The target was UPF0398 protein LMHCC_0668 from Listeria monocytogenes serotype 4a.

Target sequence: MKSIAVTGYKNFELGIFKKDADEAVYIKETIKRHLLPLVEDGLEWVIISGQLGIELWAGDVVAELKEEYPIKLAILEPFEKQSANWNEANQLWANEVLEKADYHAFITKRPYESPAQFAARDGFIIDNTDGALLVYDLEKEGSPKFFYDRALQAKEQANYYLECIDFYALQEVVDDMNQTF

Starting nanobody, numbered sequentially along the chain: QVQLQESGGGLVQPGGSLRLSCAASGFTFKDYQMSWVRQAPGEGREWVSGISDREGDTDYADSVKGRFTIARDNVKNTLYLLMDSLKSDDTAVYYCAKRNPDKPIHSGWDNFSWGQGTQVTVSS

Here is the predicted structure of the unmutated complex.
Amino acid sequence: MKSIAVTGYKNFELGIFKKDADEAVYIKETIKRHLLPLVEDGLEWVIISGQLGIELWAGDVVAELKEEYPIKLAILEPFEKQSANWNEANQLWANEVLEKADYHAFITKRPYESPAQFAARDGFIIDNTDGALLVYDLEKEGSPKFFYDRALQAKEQANYYLECIDFYALQEVVDDMNQTF
Amino acid sequence: QVQLQESGGGLVQPGGSLRLSCAASGFTFKDYQMSWVRQAPGEGREWVSGISDREGDTDYADSVKGRFTIARDNVKNTLYLLMDSLKSDDTAVYYCAKRNPDKPIHSGWDNFSWGQGTQVTVSS
Repeated sequence: MKSIAVTGYKNFELGIFKKDADEAVYIKETIKRHLLPLVEDGLEWVIISGQLGIELWAGDVVAELKEEYPIKLAILEPFEKQSANWNEANQLWANEVLEKADYHAFITKRPYESPAQFAARDGFIIDNTDGALLVYDLEKEGSPKFFYDRALQAKEQANYYLECIDFYALQEVVDDMNQTF
Repeated sequence: QVQLQESGGGLVQPGGSLRLSCAASGFTFKDYQMSWVRQAPGEGREWVSGISDREGDTDYADSVKGRFTIARDNVKNTLYLLMDSLKSDDTAVYYCAKRNPDKPIHSGWDNFSWGQGTQVTVSS
């Protein structure tokens, strides 16, 4: 596997609005633990759309991994000016992640006009990656549901890799980190 | 005690508008992030929108972006959801939710205090 999409909940959806909240440590470590085996098996690209929350935390993880591994980050935004109306801290977070990207493009080369642009993003990303890693729990439906449903179809119709990190997996990381010597 | 009471739901035709309200008591409303979450029949809960405590920063699910507006009135301790261009897919019970920041991340919806919900039905 050469490329993987990473997506999941928005941070507001999790009730976490600062990138450096205490919970972010566990989220990033969980993402890292799931990416590392793939990187060791030849993963070259992580793709995000630049959405607030899981995706930007994944971008932070990839930036850290680049110090030891030849992993690259691509940011494929659904439309122009995605972050323009975000608060200053979240705009800075997005810009910091963008500065670490090896590739940046817009799926639609215009500002937000309709939900069709999100569907175009999801379709393009699934068609141009070997698989997806989602931070998504089926008992807490939310923003990842639309990507999940489409990625599941790709898995059923082809060899598209799909892995979901649920809240049980997150809790295992919390427990492990709090039991470290 | 945290109390959240939603109101303003009802029956509306596609393309219509509704304004939901959530009266909050039992905590310092202005200090907490608030959210709207919905549940369609036979489905799990879906986050709709959130608003931060201080600056009133907002975010929306992709399915409602550009159609819904979250707002808060920290003097009246009231959360609002302004719903425009309603579609049949918006039919659900809508809940007001308060984040409990001292709860562990693992709990999903256990991190929130909930209201009783208000029914929104969009049908032709």

Nothing was measured experimentally; all structures and outcomes here are computed predictions.

## Trial 1: Thr58

For predicted binding, methionine in place of Thr58 in the binder's CDR2 was neutral. Both side chains only grazed target Phe12, so the extra length added nothing evident. The starting design remained the baseline.

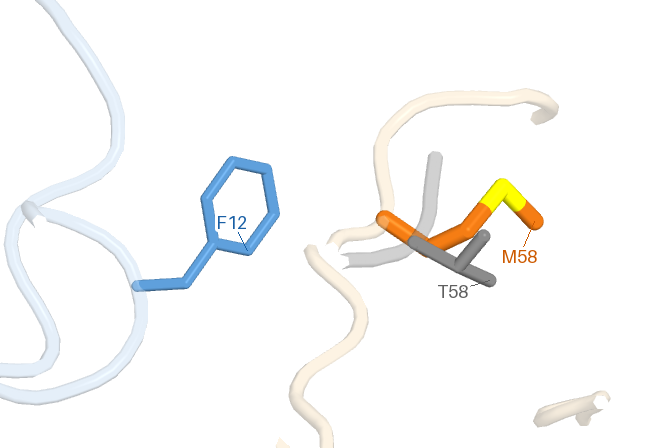
Methionine (orange) in place of Thr58 (gray), with target Phe12 in blue. Only one of the repeated predictions is pictured each time, with dashes for its possible hydrogen bonds; only those that persist from model to model count as bonds in the text.

## Trial 2: His106

Threonine in place of His106 in CDR3 was expected to improve binding greatly. Histidine had packed against and hydrogen-bonded to target Gln171. Threonine kept both interactions and added packing against target Phe167 and Leu170, probably because its compact pairing of hydroxyl and methyl groups suited this partly polar, partly hydrophobic patch.

Binder Ile105 also reached target Ile16, although binder Arg45 lost a backbone hydrogen bond to target Glu141 and binder Asp59 stopped packing against target Lys10. The edit entered the baseline.

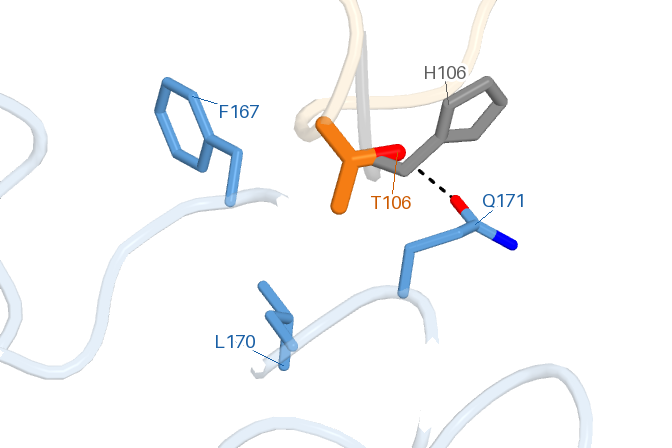
Threonine in place of His106, with target Phe167, Leu170 and Gln171.

## Trial 3: Asn111

The prediction for arginine in place of Asn111 in CDR3 was a setback. Asparagine had no stable target contact, whereas arginine formed a salt bridge with target Glu23. Binder Arg99 already paired with that glutamate, so the two positive charges may have competed. Binder Thr106 also lost target Phe167, and the edit was dropped.

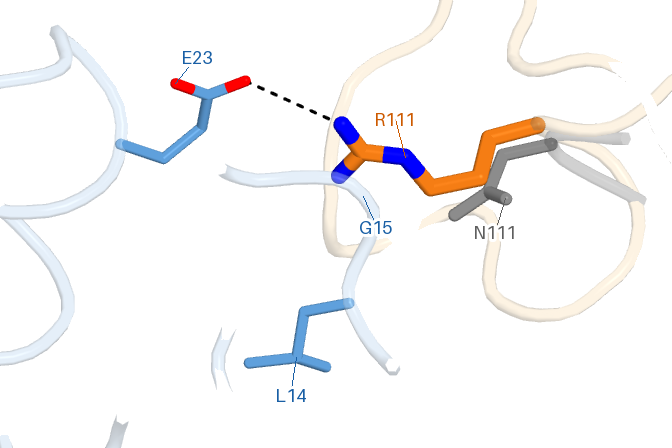
Arginine in place of Asn111, with target Leu14, Gly15 and Glu23.

## Trial 4: Ile105

As far as modelled binding went, valine in place of Ile105 in CDR3 was neutral. Isoleucine lay against target Ile16, Glu23, Ile27 and Leu170. The shorter valine gave up the last two but picked up target Leu14, which may have compensated. Isoleucine stayed.

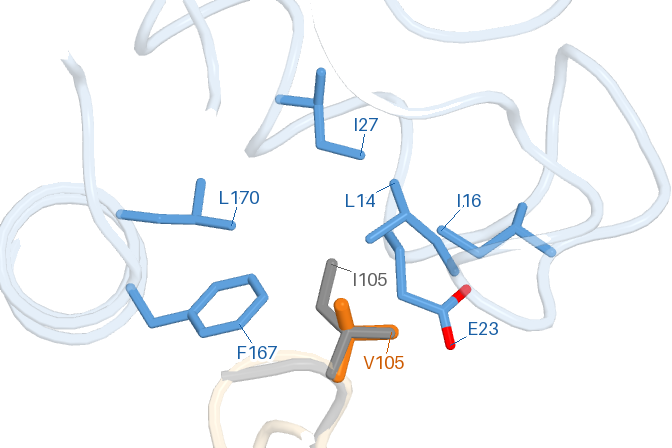
Valine in place of Ile105, with target Leu14, Ile16, Glu23, Ile27 and Leu170.

## Trial 5: Trp109

Threonine in place of Trp109 in CDR3 was expected to weaken binding severely. Tryptophan had rested against target Lys140, and without it the binder could not be placed reliably. The broad ring probably supplied support that a small side chain could not. Tryptophan was retained.

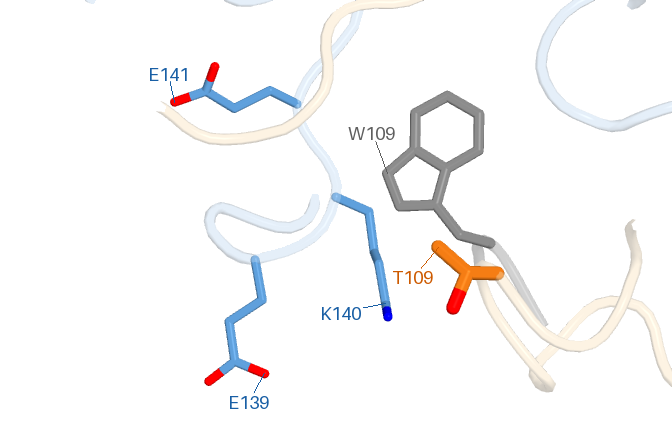
Threonine in place of Trp109, with target Glu139, Lys140 and Glu141.

## Trial 6: Phe112

Lysine in place of Phe112 in CDR3 amounted to a major predicted setback. Phenylalanine only brushed target Glu13, yet the lysine variant had no trustworthy docked arrangement. So little contact did not explain the loss; perhaps the ring supported the loop's own shape. The edit was discarded.

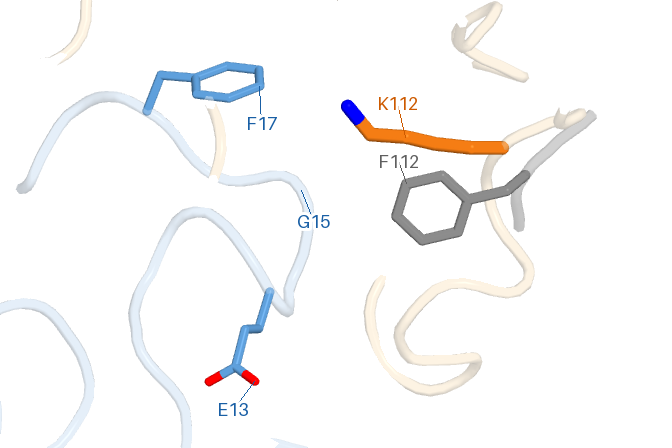
Lysine in place of Phe112, with target Glu13, Gly15 and Phe17.

## Trial 7: Asp57

For computed binding, glutamate in place of Asp57 in CDR2 was detrimental. Both packed against target Phe12 and Asn87, but only aspartate hydrogen-bonded to Asn87. The extra methylene likely carried the carboxylate out of position, and aspartate was kept.

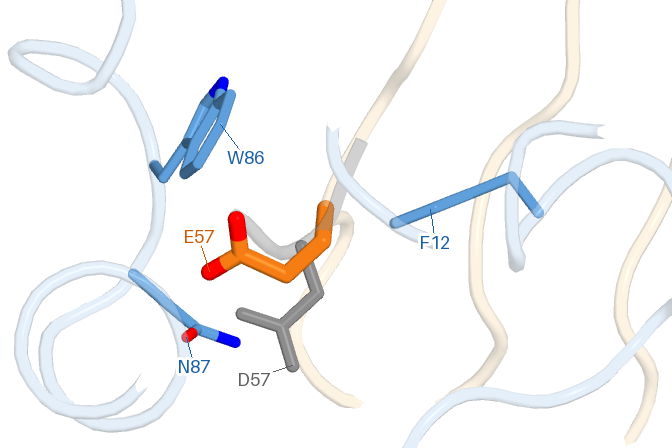
Glutamate in place of Asp57, with target Phe12, Trp86 and Asn87.

## Trial 8: Gly108

Leucine in place of Gly108 in CDR3 was predicted to weaken binding sharply. Glycine had skimmed target Lys140 and Phe167, while leucine met target Glu23 instead. Binder Trp109 lost target Lys140 and binder Ile105 lost target Ile27, suggesting that the added bulk displaced the loop. Glycine stayed.

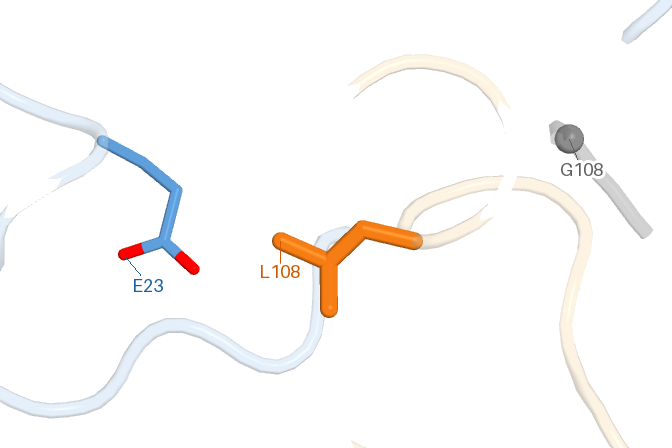
Leucine in place of Gly108, with target Glu23 and the old binder overlaid on the new pose.

## Trial 9: Arg99

The computed result for valine in place of Arg99 in CDR3 was an improvement. Valine preserved the packing against target Gly15 but gave up the salt bridge to target Glu23. Meanwhile, binder Asn111 gained a hydrogen bond to the backbone of target Leu14, and binder Lys65 reached target Phe79. The smaller residue may have let the surfaces settle together. It joined the baseline.

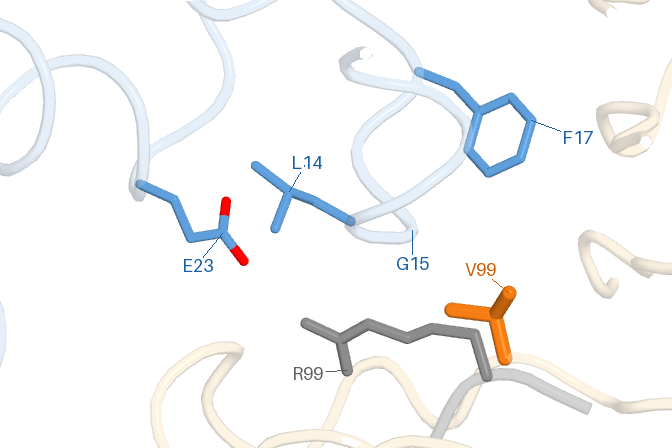
Valine in place of Arg99, with target Leu14, Gly15, Phe17 and Glu23.

## Trial 10: Thr58

In terms of predicted binding, tryptophan in place of Thr58 was detrimental. Like threonine, it hardly met target Phe12. Binder Asp59 and Ser63 gained packing against target Lys10 and Phe146 respectively, so the contacts left the decline unexplained. The baseline was unchanged.

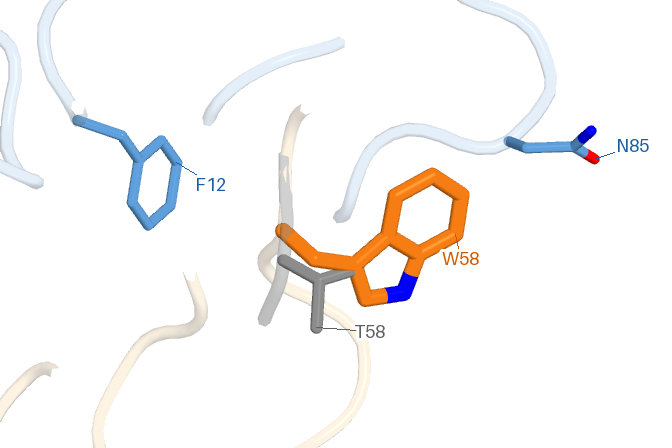
Tryptophan in place of Thr58, with target Phe12 and Asn85.

## Trial 11: Asp59

Glutamate in place of Asp59 in CDR2 was expected to weaken binding greatly. It kept aspartate's packing against target Phe12, hydrogen-bonded to that residue's backbone and reached target Lys10 and Leu52. These gains did not account for the result, though partly burying the charge may have been costly. Aspartate remained.

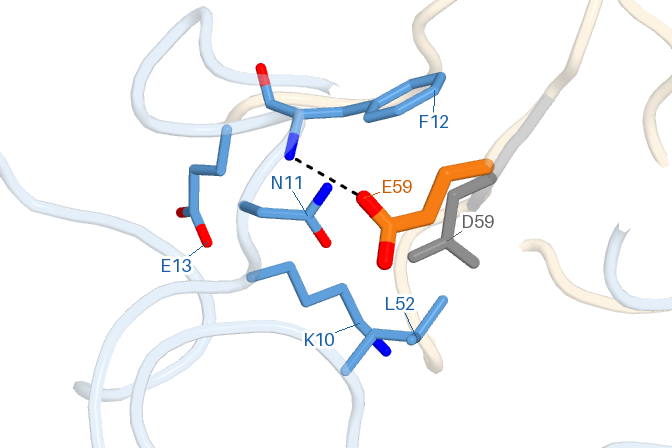
Glutamate in place of Asp59, with target Lys10, Phe12 and Leu52.

## Trial 12: Ile105

Leucine in place of Ile105 came out as a large predicted setback. It held target Glu23 and Ile27 but lost Ile16 and Leu170. Binder Lys65, Thr106 and Asn111 also lost their respective contacts with target Phe79, Phe167 and Leu14. Since valine had been tolerated, branching next to the backbone may have mattered more than size. The edit was dropped.

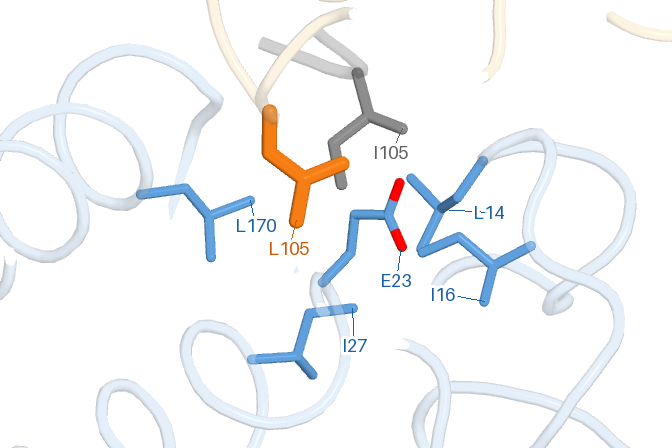
Leucine in place of Ile105, with target Ile16, Glu23, Ile27 and Leu170.

## Trial 13: Asn111

As far as predicted binding went, arginine in place of Asn111, tried on the current baseline, was beneficial. It kept asparagine's hydrogen bond to the backbone of target Leu14, added another to that of Gly15 and formed a salt bridge with target Glu23.

This baseline differed from that of trial 3 only by Val99, so removing binder Arg99 had plausibly freed the site for another arginine. The edit was carried forward.

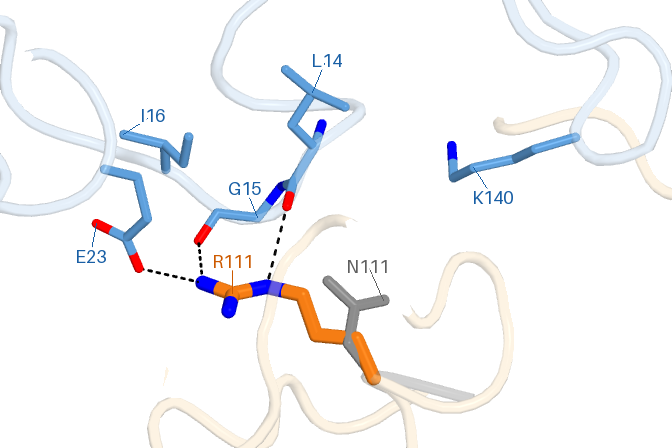
Arginine in place of Asn111, with target Leu14, Gly15, Ile16 and Glu23.

## Trial 14: Gln33

Glycine in place of Gln33 in CDR1 was expected to improve binding. Glutamine had packed against target Phe17. Glycine scarcely reached that ring, but binder Val99 now lay against it, suggesting that removing the side chain made room for a more hydrophobic partner. Glycine became part of the baseline.

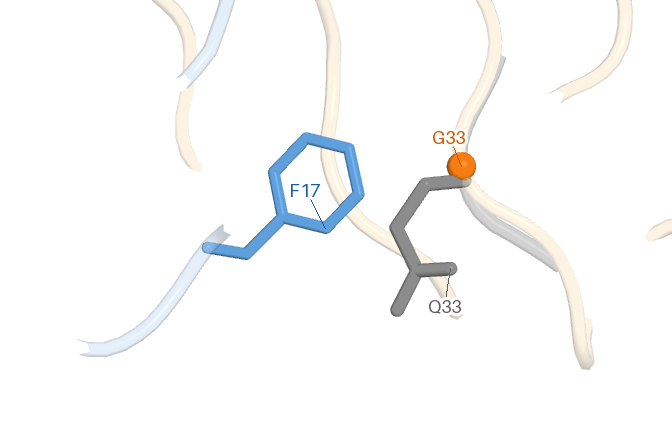
Glycine in place of Gln33, with target Phe17.

## Trial 15: Ile105

The prediction for histidine in place of Ile105 was a setback. Histidine retained target Ile16, Glu23 and Ile27 but lost Leu170. Valine had lost that contact without penalty, so a flat, polar ring's poorer fit to this largely aliphatic patch seemed a likelier cause. Isoleucine was kept.

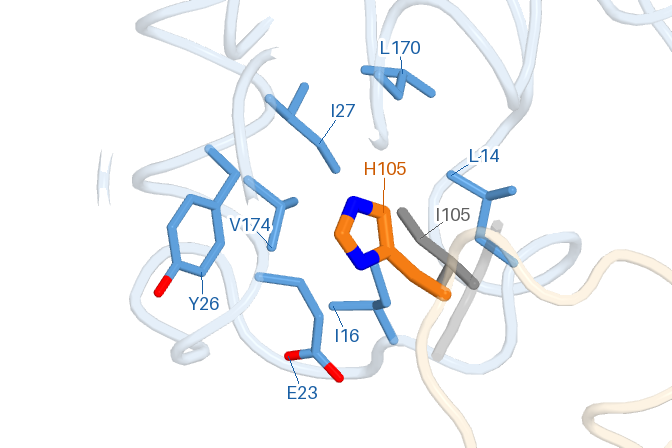
Histidine in place of Ile105, with target Ile16, Glu23, Ile27 and Leu170.

## Trial 16: Thr58

For modelled binding, glutamate in place of Thr58 was neutral. Contact with target Phe12 stayed marginal. New polar interactions elsewhere, including a salt bridge between binder Asp59 and target Lys10, brought no clear benefit, and threonine remained.

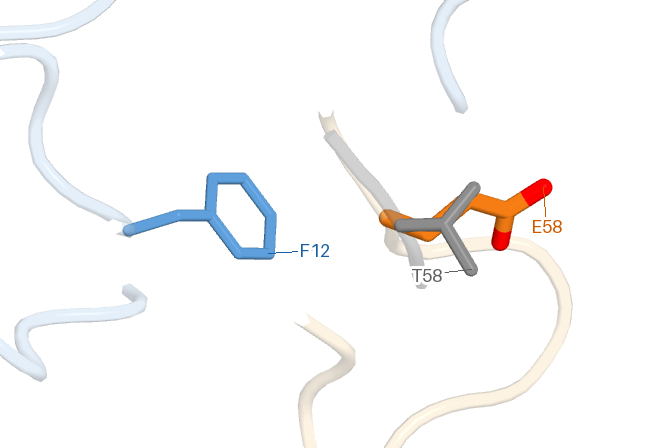
Glutamate in place of Thr58, with target Phe12.

## Trial 17: Phe112

Tryptophan in place of Phe112 was expected to leave binding about as it was. Phenylalanine lightly touched target Glu13, Gly15 and Lys140, while tryptophan sat more firmly against Gly15. Taken with the lysine result, this suggested a preference for an aromatic ring of either size. The edit was not adopted.

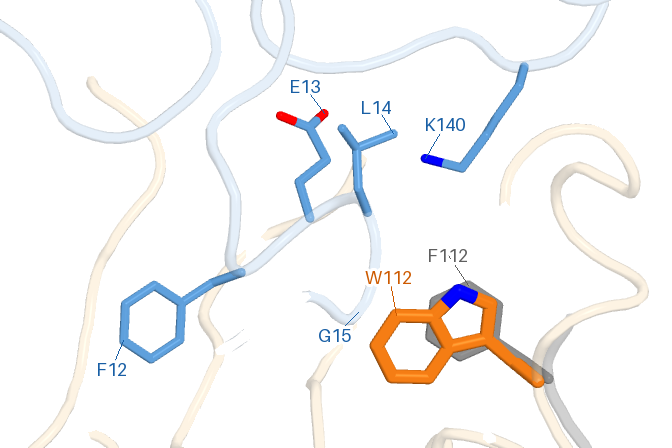
Tryptophan in place of Phe112, with target Glu13, Gly15 and Lys140.

## What the predictions favored

The best design combined Gly33, Val99, Thr106 and Arg111, and was predicted to bind far better than the start, with a confidently modelled interface.

Final sequence: QVQLQESGGGLVQPGGSLRLSCAASGFTFKDYGMSWVRQAPGEGREWVSGISDREGDTDYADSVKGRFTIARDNVKNTLYLLMDSLKSDDTAVYYCAKVNPDKPITSGWDRFSWGQGTQVTVSS

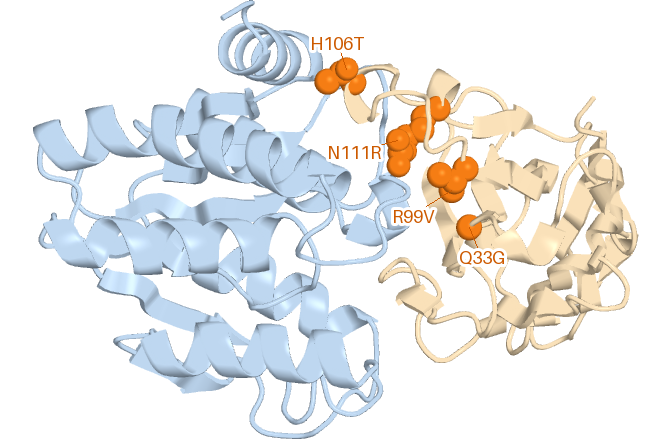
The final complex, with the target pale blue, the binder pale orange and side chains that differ from the start as orange spheres.

In CDR3, the predictions favored a beta-branched hydrophobic residue at 105 against target Ile16 and Glu23, threonine at 106 against target Phe167, Leu170 and Gln171, and tryptophan at 109 against target Lys140. Target Glu23 was best served by arginine at binder position 111, provided 99 was valine. Glycine at 33 appeared to open that valine's approach to target Phe17.

Elsewhere, aspartate was preferred to glutamate at binder positions 57 and 59, beside target Phe12. The framework also carried contacts, though these positions were never varied: Trp47 packed against target Lys10, Phe12 and Glu13, Asp62 paired with target Lys10 and Arg121, and Lys65 lay against target Phe79, Tyr112 and Phe118.

The predictions argued against leucine or histidine at binder position 105, bulk at 108, a small residue at 109, lysine instead of an aromatic ring at 112, tryptophan at 58, and arginines at both 99 and 111.